Engineer: The target is an ABM domain-containing protein from Gammaproteobacteria: MSFQLLVQFPVKPDQVDGFLQLLQGAKSRIAAAEGCEGVEVLHSTENPGKVVLSEIWQSKELHDAYAEKMRASGSMNAMAEFLAGAPESEFFEIS

The starting binder is this nanobody: DVQLVESGGGLVQPGGSLRLSCAASESIFSLIEAAWYRQGPGEQRELVAVIASYGPDWYADSVKGRFTISRDNAKNMVYLLMSNLRPEDTAVYYCNRNRGSPWGQGTQVTVSS

Here is the predicted structure of the unmutated complex.
């Protein structure tokens, strides 16, 4: 059973273009990870600072292994300068 | 539902350190986010720190550089390491999911000389 992960980023309005560029690089890396079945970057048409990263994973465990690796390497720290607040994440079952 | 139980509070002098613990009743992998909140006397509950599976750790400006959130997935634990504590950090501290599980009893931190 595949799971959809949505990660909502509150991005500083003047940093959105840079953040989107950062996520295009991350998209390729995530798409290549074991267990990832798809990745999309979404930018809200109504809220310029709202960016969503949409990922599909074979299992939560495979996602968690990738995320632990990225946290341990410090790879996620580059995002901090772009954000206006805490990201919000949720897994969904695909019905 | 995941049940979250806070502990580790106490009385500490200004400049001191304290580590709060949050025990989850089931695997914290199903909680891709966890957060610490606090509520001071006569104040509304405020978000202090967030740890997520993807994205940087986040801290309120009032605690940035002094507090560190972390987790131990093997133990189903979330921690808040508080250092260089100030009287204004006095509050009941709550651990919760970012989307709002029921609140626990919290753990009291009192910073007083």
């Amino acid at each position: 059973m595949s799971f959809q992960l949505l990660v909502q980023f509150p991005v500083k309005p003047d940093q959105v273009d840079g953040f989107l560029q950062l996520l295009q690089g991350a998209k390729s890396r995530i798409a290549a990870a074991e267990g990832c079945e798809g990745v999309e970057v979404l930018h809200s048409t109504e809220n310029p600072g709202k960016v969503v990263l949409s990922e599909i994973w074979q299992s939560k465990e495979l996602h968690d292994a990738y995320a632990e690796k990225m946290r341990a390497s410090g790879s996620m720290n580059a995002m901090a300068e772009f954000l206006a607040g805490a990201p919000e994440s949720e897994f969904f079952e695909i019905s | 539902d995941v049940q979250l139980v806070e502990s580790g509070g106490g009385l500490v002098q200004p400049g001191g350190s304290l580590r709060l613990s949050c025990a989850a009743s089931e695997s914290i992998f199903s909680l891709i986010e966890a957060a610490w909140y606090r509520q001071g006397p006569g104040e509304q509950r405020e978000l202090v720190a967030v740890i997520a599976s993807y994205g940087p750790d986040w801290y309120a400006d009032s605690v940035k550089g002094r507090f560190t959130i972390s987790r131990d997935n093997a133990k189903n634990m979330v921690y808040l390491l508080m250092s260089n504590l100030r009287p204004e950090d006095t509050a009941v501290y709550y651990c919760n999911r970012n989307r709002g599980s029921p609140w626990g009893q919290g753990t009291q931190v009192t910073v007083s000389s």

How does it sit?

Analyst: The prediction cannot place it reliably on the target. All structures and outcomes here are computed, with no experimental check. Numbering runs sequentially along each chain, without an antibody scheme. Each step is compared with the reference, the best design so far.

Engineer: What does G55S do in the binder's CDR2?

Analyst: With the nanobody unplaced, G55 has no identifiable partners. Serine gives a predicted loss and leaves the placement uncertain, so no contacts explain it.

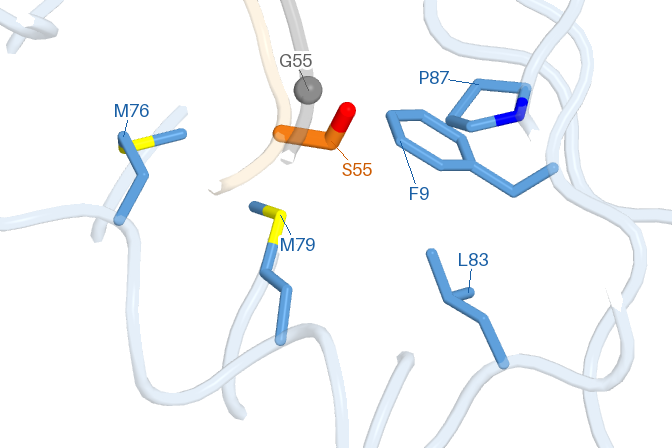
G55S near target F9, M76, M79, L83 and P87, with the old side chain gray, the new one orange and target residues blue. These views use one predicted model apiece and draw its polar contacts as dashes; the text counts only contacts that most of the models share.

Engineer: And a charged side chain there, G55E?

Analyst: It comes out behind in the prediction, again without a settled binding mode.

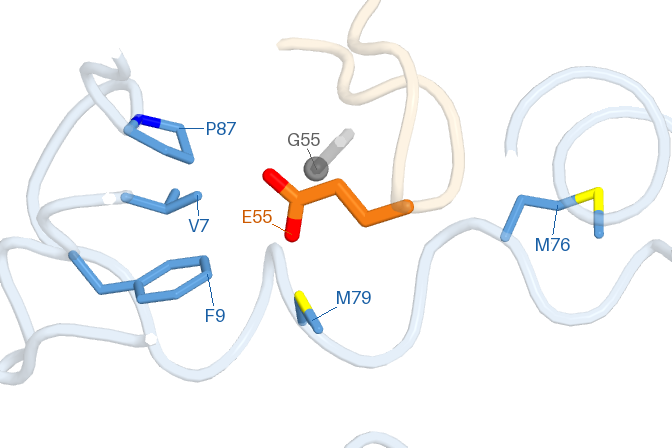
G55E with target V7, F9, M76, M79 and P87.

Engineer: What about the shorter acid, G55D?

Analyst: That is a poorer predicted binder too, and still unplaced. Glycine's backbone freedom may matter, but that is a guess. The start remains the reference.

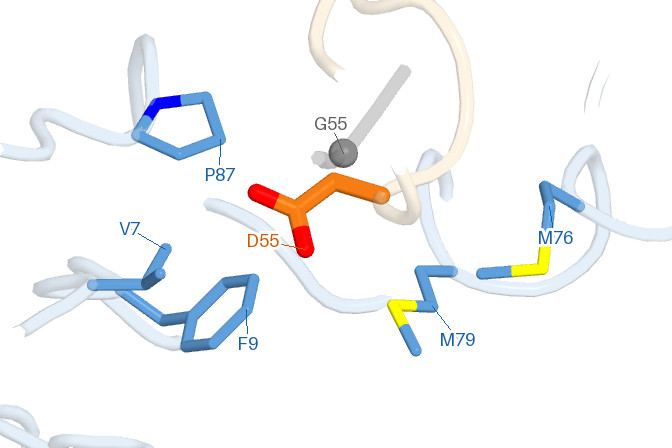
G55D with target V7, F9, M76, M79 and P87.

Engineer: Next door in CDR2, what does Y54G do?

Analyst: Y54 likewise has no assignable contacts. Removing its ring brings a predicted gain, and Y54G becomes the reference. The nanobody now takes a defined position, with the glycine grazing target L5, V7, F9, H63 and S89. The tyrosine was probably too bulky to let the loop settle against this largely hydrophobic surface.

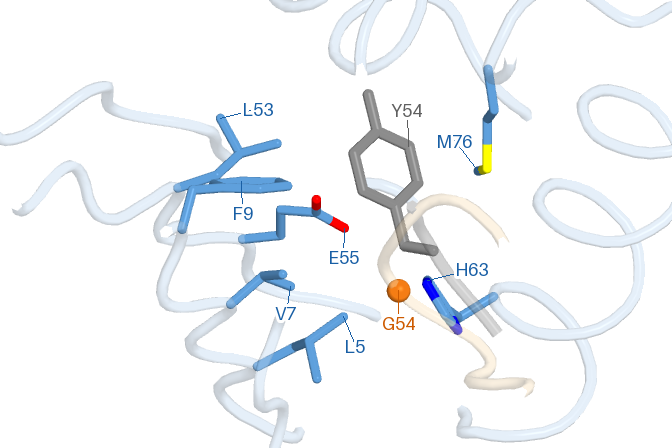
Y54G with target L5, V7, F9, L53, E55, H63 and M76.

Engineer: How does D57E fare, also in CDR2?

Analyst: Binder D57 forms a salt bridge with target R71. Lengthening it is expected to reduce affinity, so aspartate stays. Glutamate keeps the bridge, and binder R99 even gains one to target E88, so the contacts don't explain the loss.

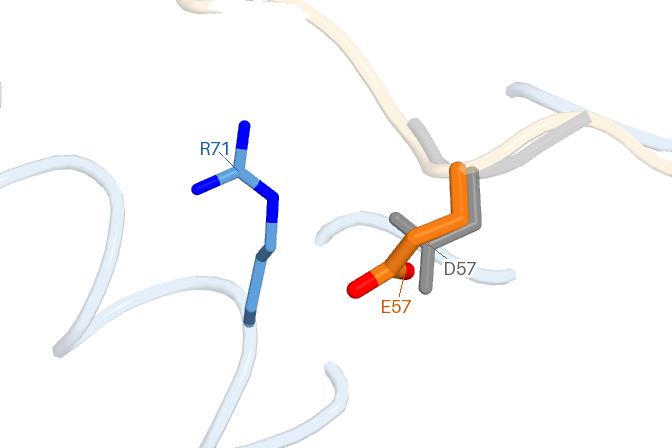
D57E with target R71.

Engineer: What about G55K/D57N together?

Analyst: Binder G55 lightly brushes target V7, F9, R71 and M76, while D57 pairs with that arginine. The result is a large predicted loss, and the nanobody can no longer be placed. Removing an acid and adding a positive charge near target R71 could both hurt, but their effects can't be separated.

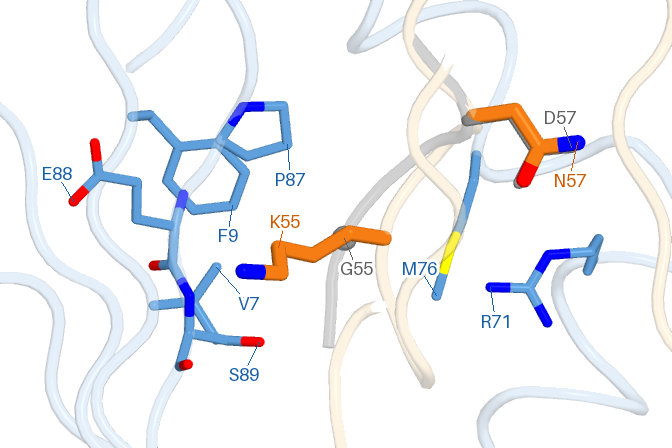
G55K/D57N laid onto the earlier design's pose, with target V7, F9, R71, M76, P87, E88 and S89.

Engineer: In CDR1, what does I32A do?

Analyst: Binder I32 makes no consistent contact with the target. Alanine comes out far ahead in the prediction, making Y54G/I32A the reference. A32 rests against target S89, E90 and F91. Binder S53 gains contact with target L5, binder N73 hydrogen-bonds to target D64, and binder R99 bridges to target E88. Binder I51 and A52 let go of target R71, and binder S53 loses a backbone bond to target H63. The smaller side chain seems to let the nanobody reseat against the target's strand.

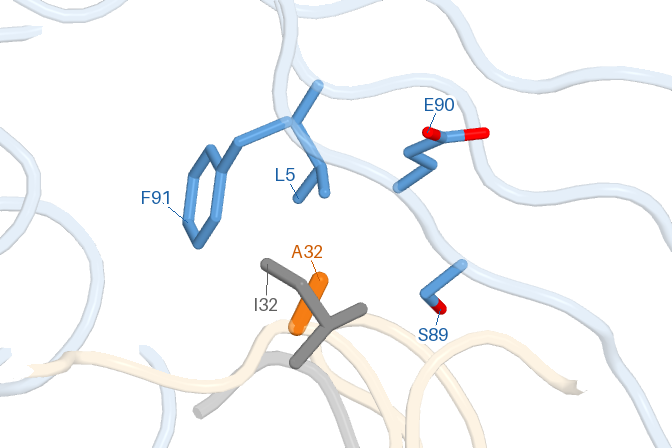
I32A with target L5, S89, E90 and F91.

Engineer: Back in CDR2, how about A52Y?

Analyst: Binder A52 only skims target P87 and S89. Tyrosine is a much poorer predicted binder. It leans on target P87, hydrogen-bonds to its backbone and makes a backbone bond to target R71, while binder A32 and E33 gain bonds to target S89. However, binder V50 leaves target A86, and binder S53 loses both target L5 and its backbone bond to S89. The ring probably displaces the loop.

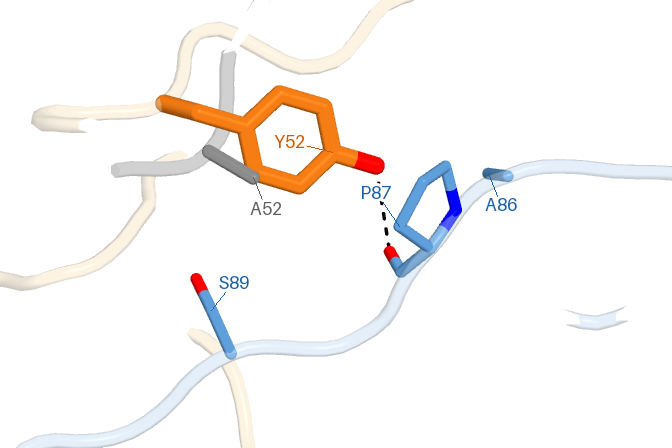
A52Y with target A86, P87 and S89.

Engineer: What happens with W58N?

Analyst: Binder W58, in CDR2, lies across the target's G85, A86 and P87 loop. The mutation is expected to reduce affinity sharply, and the binding mode becomes uncertain. A small polar amide likely cannot replace the broad nonpolar face of tryptophan.

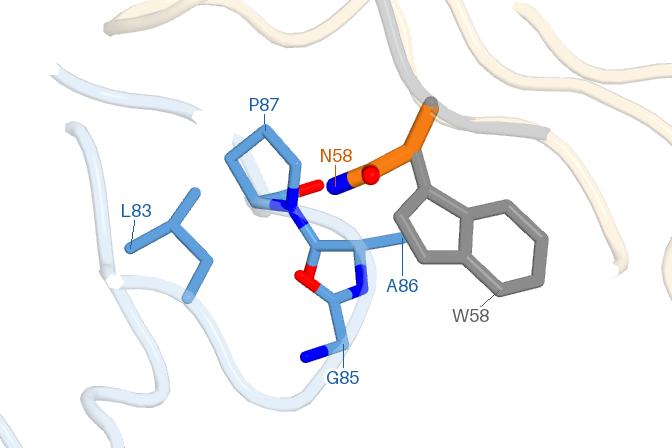
W58N laid onto the earlier design's pose, with target L83, G85, A86 and P87.

Engineer: And G54N?

Analyst: Binder G54 has glancing contact with target V7, F9, H63, M76 and M79. Asparagine falls far behind in the prediction. It presses on target V7 and hydrogen-bonds to H63. Some contacts appear elsewhere, but binder A32 loses target E90, and binder S53 loses target L5 and the backbone bond to S89. As with tyrosine, the side chain may simply need too much room.

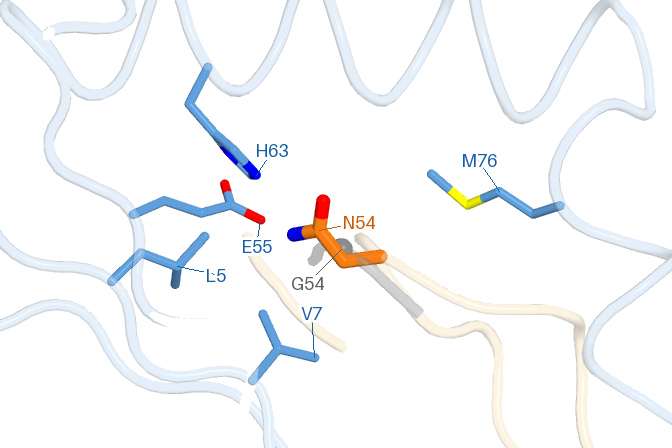
G54N with target L5, V7, E55, H63 and M76.

Engineer: What does E33Q/N98R do, in CDR1 and CDR3?

Analyst: Binder E33 hydrogen-bonds to the backbone of target S89, and N98 has no persistent partner. The pair is expected to enhance affinity, and both mutations join the reference. Q33 keeps the backbone bond. R98 lies along target E88, forms a salt bridge with it and hydrogen-bonds to the backbone of target P87. Binder R99 adds contact and a salt bridge with target E90. Dropping an acid and adding a base plausibly suits this acidic strand, though neither mutation can take the credit alone.

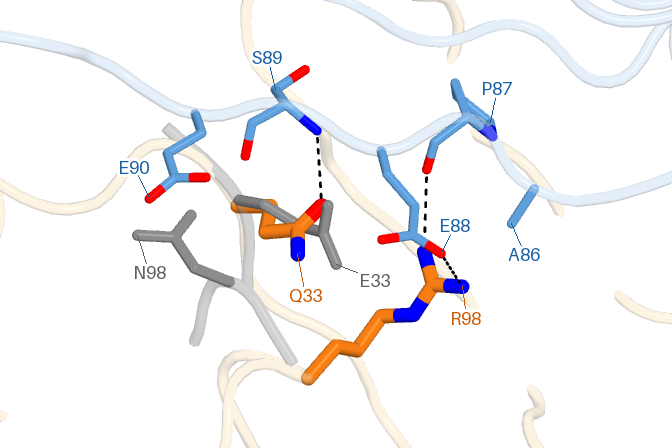
E33Q/N98R with target A86, P87, E88, S89 and E90.

Engineer: How does A52Y fare on this reference?

Analyst: Binder A52 still sits lightly by target P87 and S89. The predicted loss is again large. Tyrosine contacts both and repeats its hydrogen bonds to target R71 and P87. Binder V50 again loses target A86, binder S53 loses its backbone bond to target S89, and now binder P56 leaves target A80. The recurring losses support the idea of crowding.

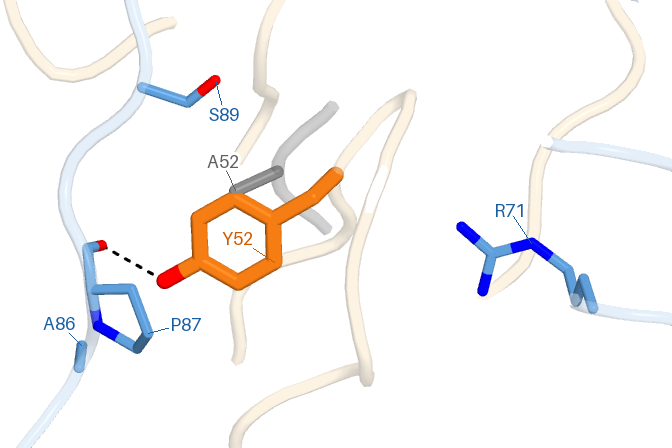
A52Y with target R71, A86, P87 and S89.

Engineer: What about V50K in CDR2?

Analyst: Binder V50 rests on target A86. Lysine makes a far poorer predicted binder. It keeps that contact, hydrogen-bonds to the backbone of target P87 and bridges to E88. Despite other gains, binder R98 loses its bond to target P87 and its close fit along E88, and binder P56 slips off target M76. The lysine apparently competes for partners that R98 already serves.

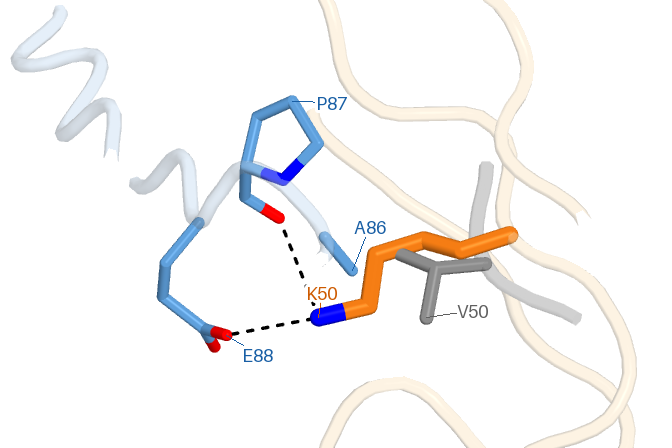
V50K with target A86, P87 and E88.

Engineer: And G55D on the current reference?

Analyst: Binder G55 just brushes target V7, F9 and M76. Aspartate produces a large predicted loss. It contacts target V7 and P87 and hydrogen-bonds to S89. Binder Q33 shifts from target S89 to P87 and E88, binder V50 leaves target A86, and binder S53 loses its backbone bond to target S89. Burying a charge here is probably costly, and bulk may be too.

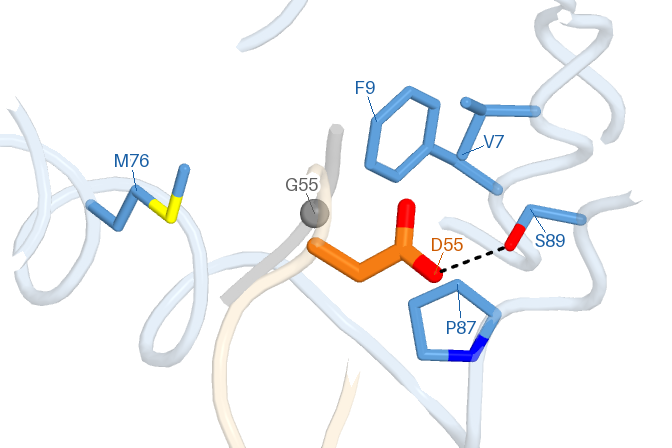
G55D with target V7, F9, M76, P87 and S89.

Engineer: What about a hydrophobic residue there, G55F?

Analyst: Replacing the same lightly touching glycine, it comes out well behind in the prediction. The ring meets target V7, P87, E88 and S89, and binder S53 and W58 gain hydrogen bonds, but binder A32 loses target S89, E90 and F91. Since polar, charged and aromatic replacements all lose, limited space or backbone shape is the likelier common cause.

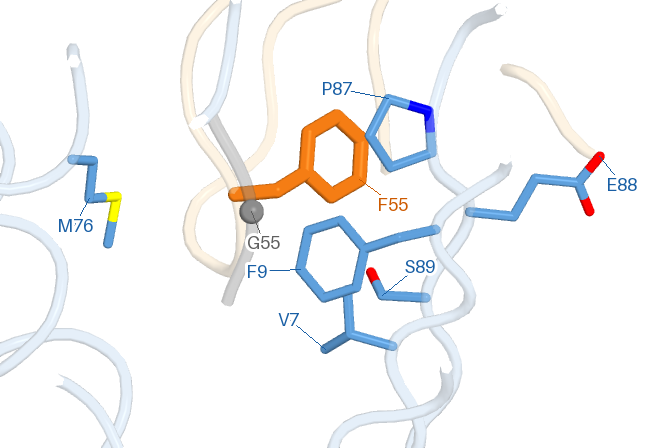
G55F with target V7, F9, M76, P87, E88 and S89.

Engineer: In CDR3, how does R98F do?

Analyst: Binder R98 lies against target E88, pairs with its charge and bonds to the backbone of target P87. Phenylalanine is expected to reduce affinity. It still touches target E88 but makes neither polar interaction, and binder R99 loses its close fit against target E90. This suggests that arginine contributes more than bulk.

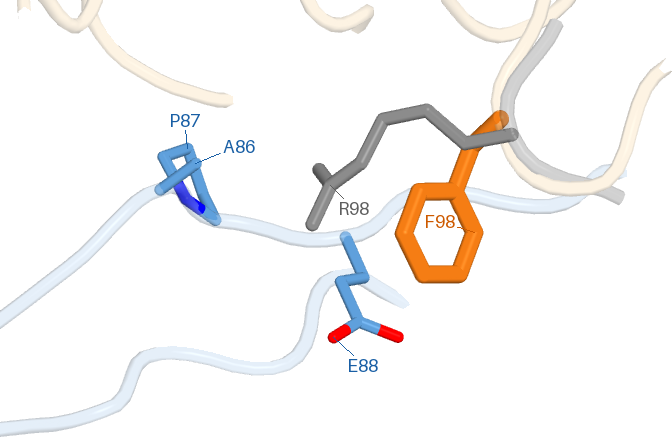
R98F with target A86, P87 and E88.

Engineer: What does G54N do in this background?

Analyst: Binder G54 grazes target L5, V7, F9, L53, H63 and M76. Asparagine is again a much poorer predicted binder. It sits against target V7 and H63 and hydrogen-bonds to target E55, with no contacts lost elsewhere. The contacts don't explain this result, though a need for glycine's small size or flexibility would fit.

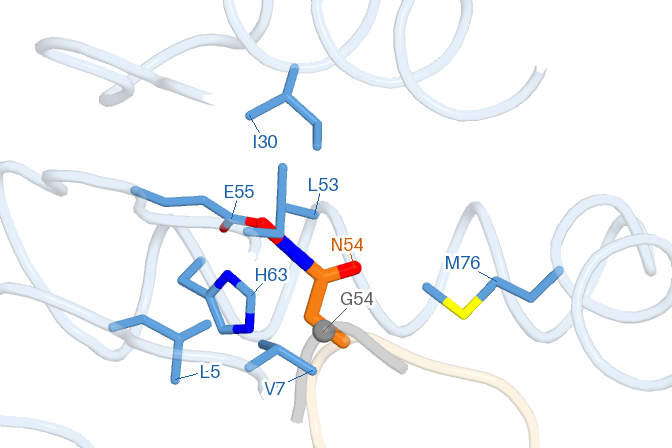
G54N with target L5, V7, I30, L53, E55, H63 and M76.

Engineer: And P56I in CDR2?

Analyst: Binder P56 nestles among target M76, M79, A80 and L83. Isoleucine brings a large predicted loss. It keeps the methionines and reaches target F9, but gives up A80 and L83. Binder G54 and W58 gain hydrogen bonds, while the binder's own R71 comes close to target R71, bringing like charges together. Proline probably both fits this patch and holds the loop's shape.

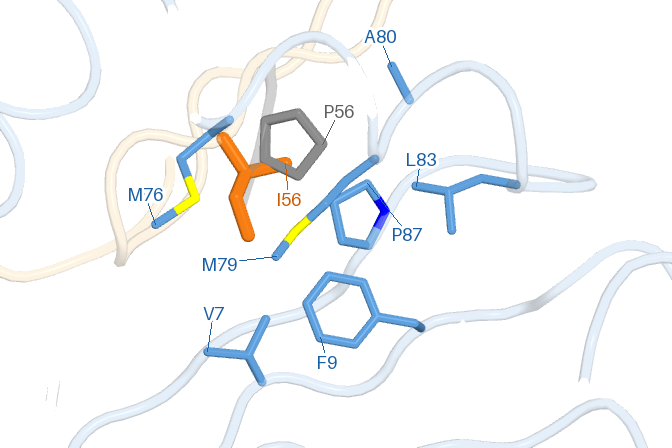
P56I with target V7, F9, M76, M79, A80, L83 and P87.

Engineer: Which design is best overall?

Analyst: I32A/E33Q/Y54G/N98R, which has a confidently modelled interface and comes out far ahead of the start in the prediction: DVQLVESGGGLVQPGGSLRLSCAASESIFSLAQAAWYRQGPGEQRELVAVIASGGPDWYADSVKGRFTISRDNAKNMVYLLMSNLRPEDTAVYYCNRRRGSPWGQGTQVTVSS

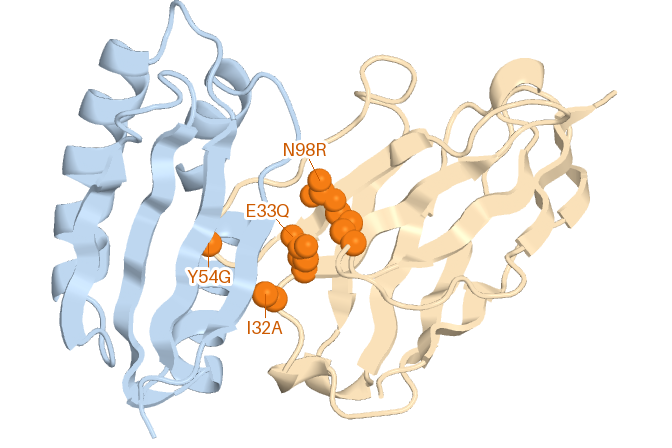
The whole final complex, with the target pale blue, the binder pale orange and side chains that differ from the start as orange spheres.

Engineer: What does this target want from a binder?

Analyst: The predictions favor a compact CDR2 that fits closely into a hydrophobic surface. That means a small binder residue at 52, glycines at 54 and 55, and proline at 56 against target M76, M79, A80 and L83. Binder W58 supplies a broad ring over target G85 to P87, with binder V50 beside target A86.

Along the target's S89 to F91 strand, they favor a small side chain at binder 32, with hydrogen bonds to target S89 from binder Q33 and the backbone of binder S53. Complementary charges surround this core: binder R98 and R99 face target E88 and E90, and the short acid at binder 57 meets target R71. From the binder's framework, I69 makes a backbone bond to target R71 and N73 bonds to target D64, though neither is varied here.

The predictions disfavor bulk at binder 32 and 52, side chains at 54 or 55, a competing lysine at 50, and giving up P56, D57, W58 or R98. Extra contacts at a mutated residue often accompany a predicted loss, so what matters is whether the rest of the interface stays seated.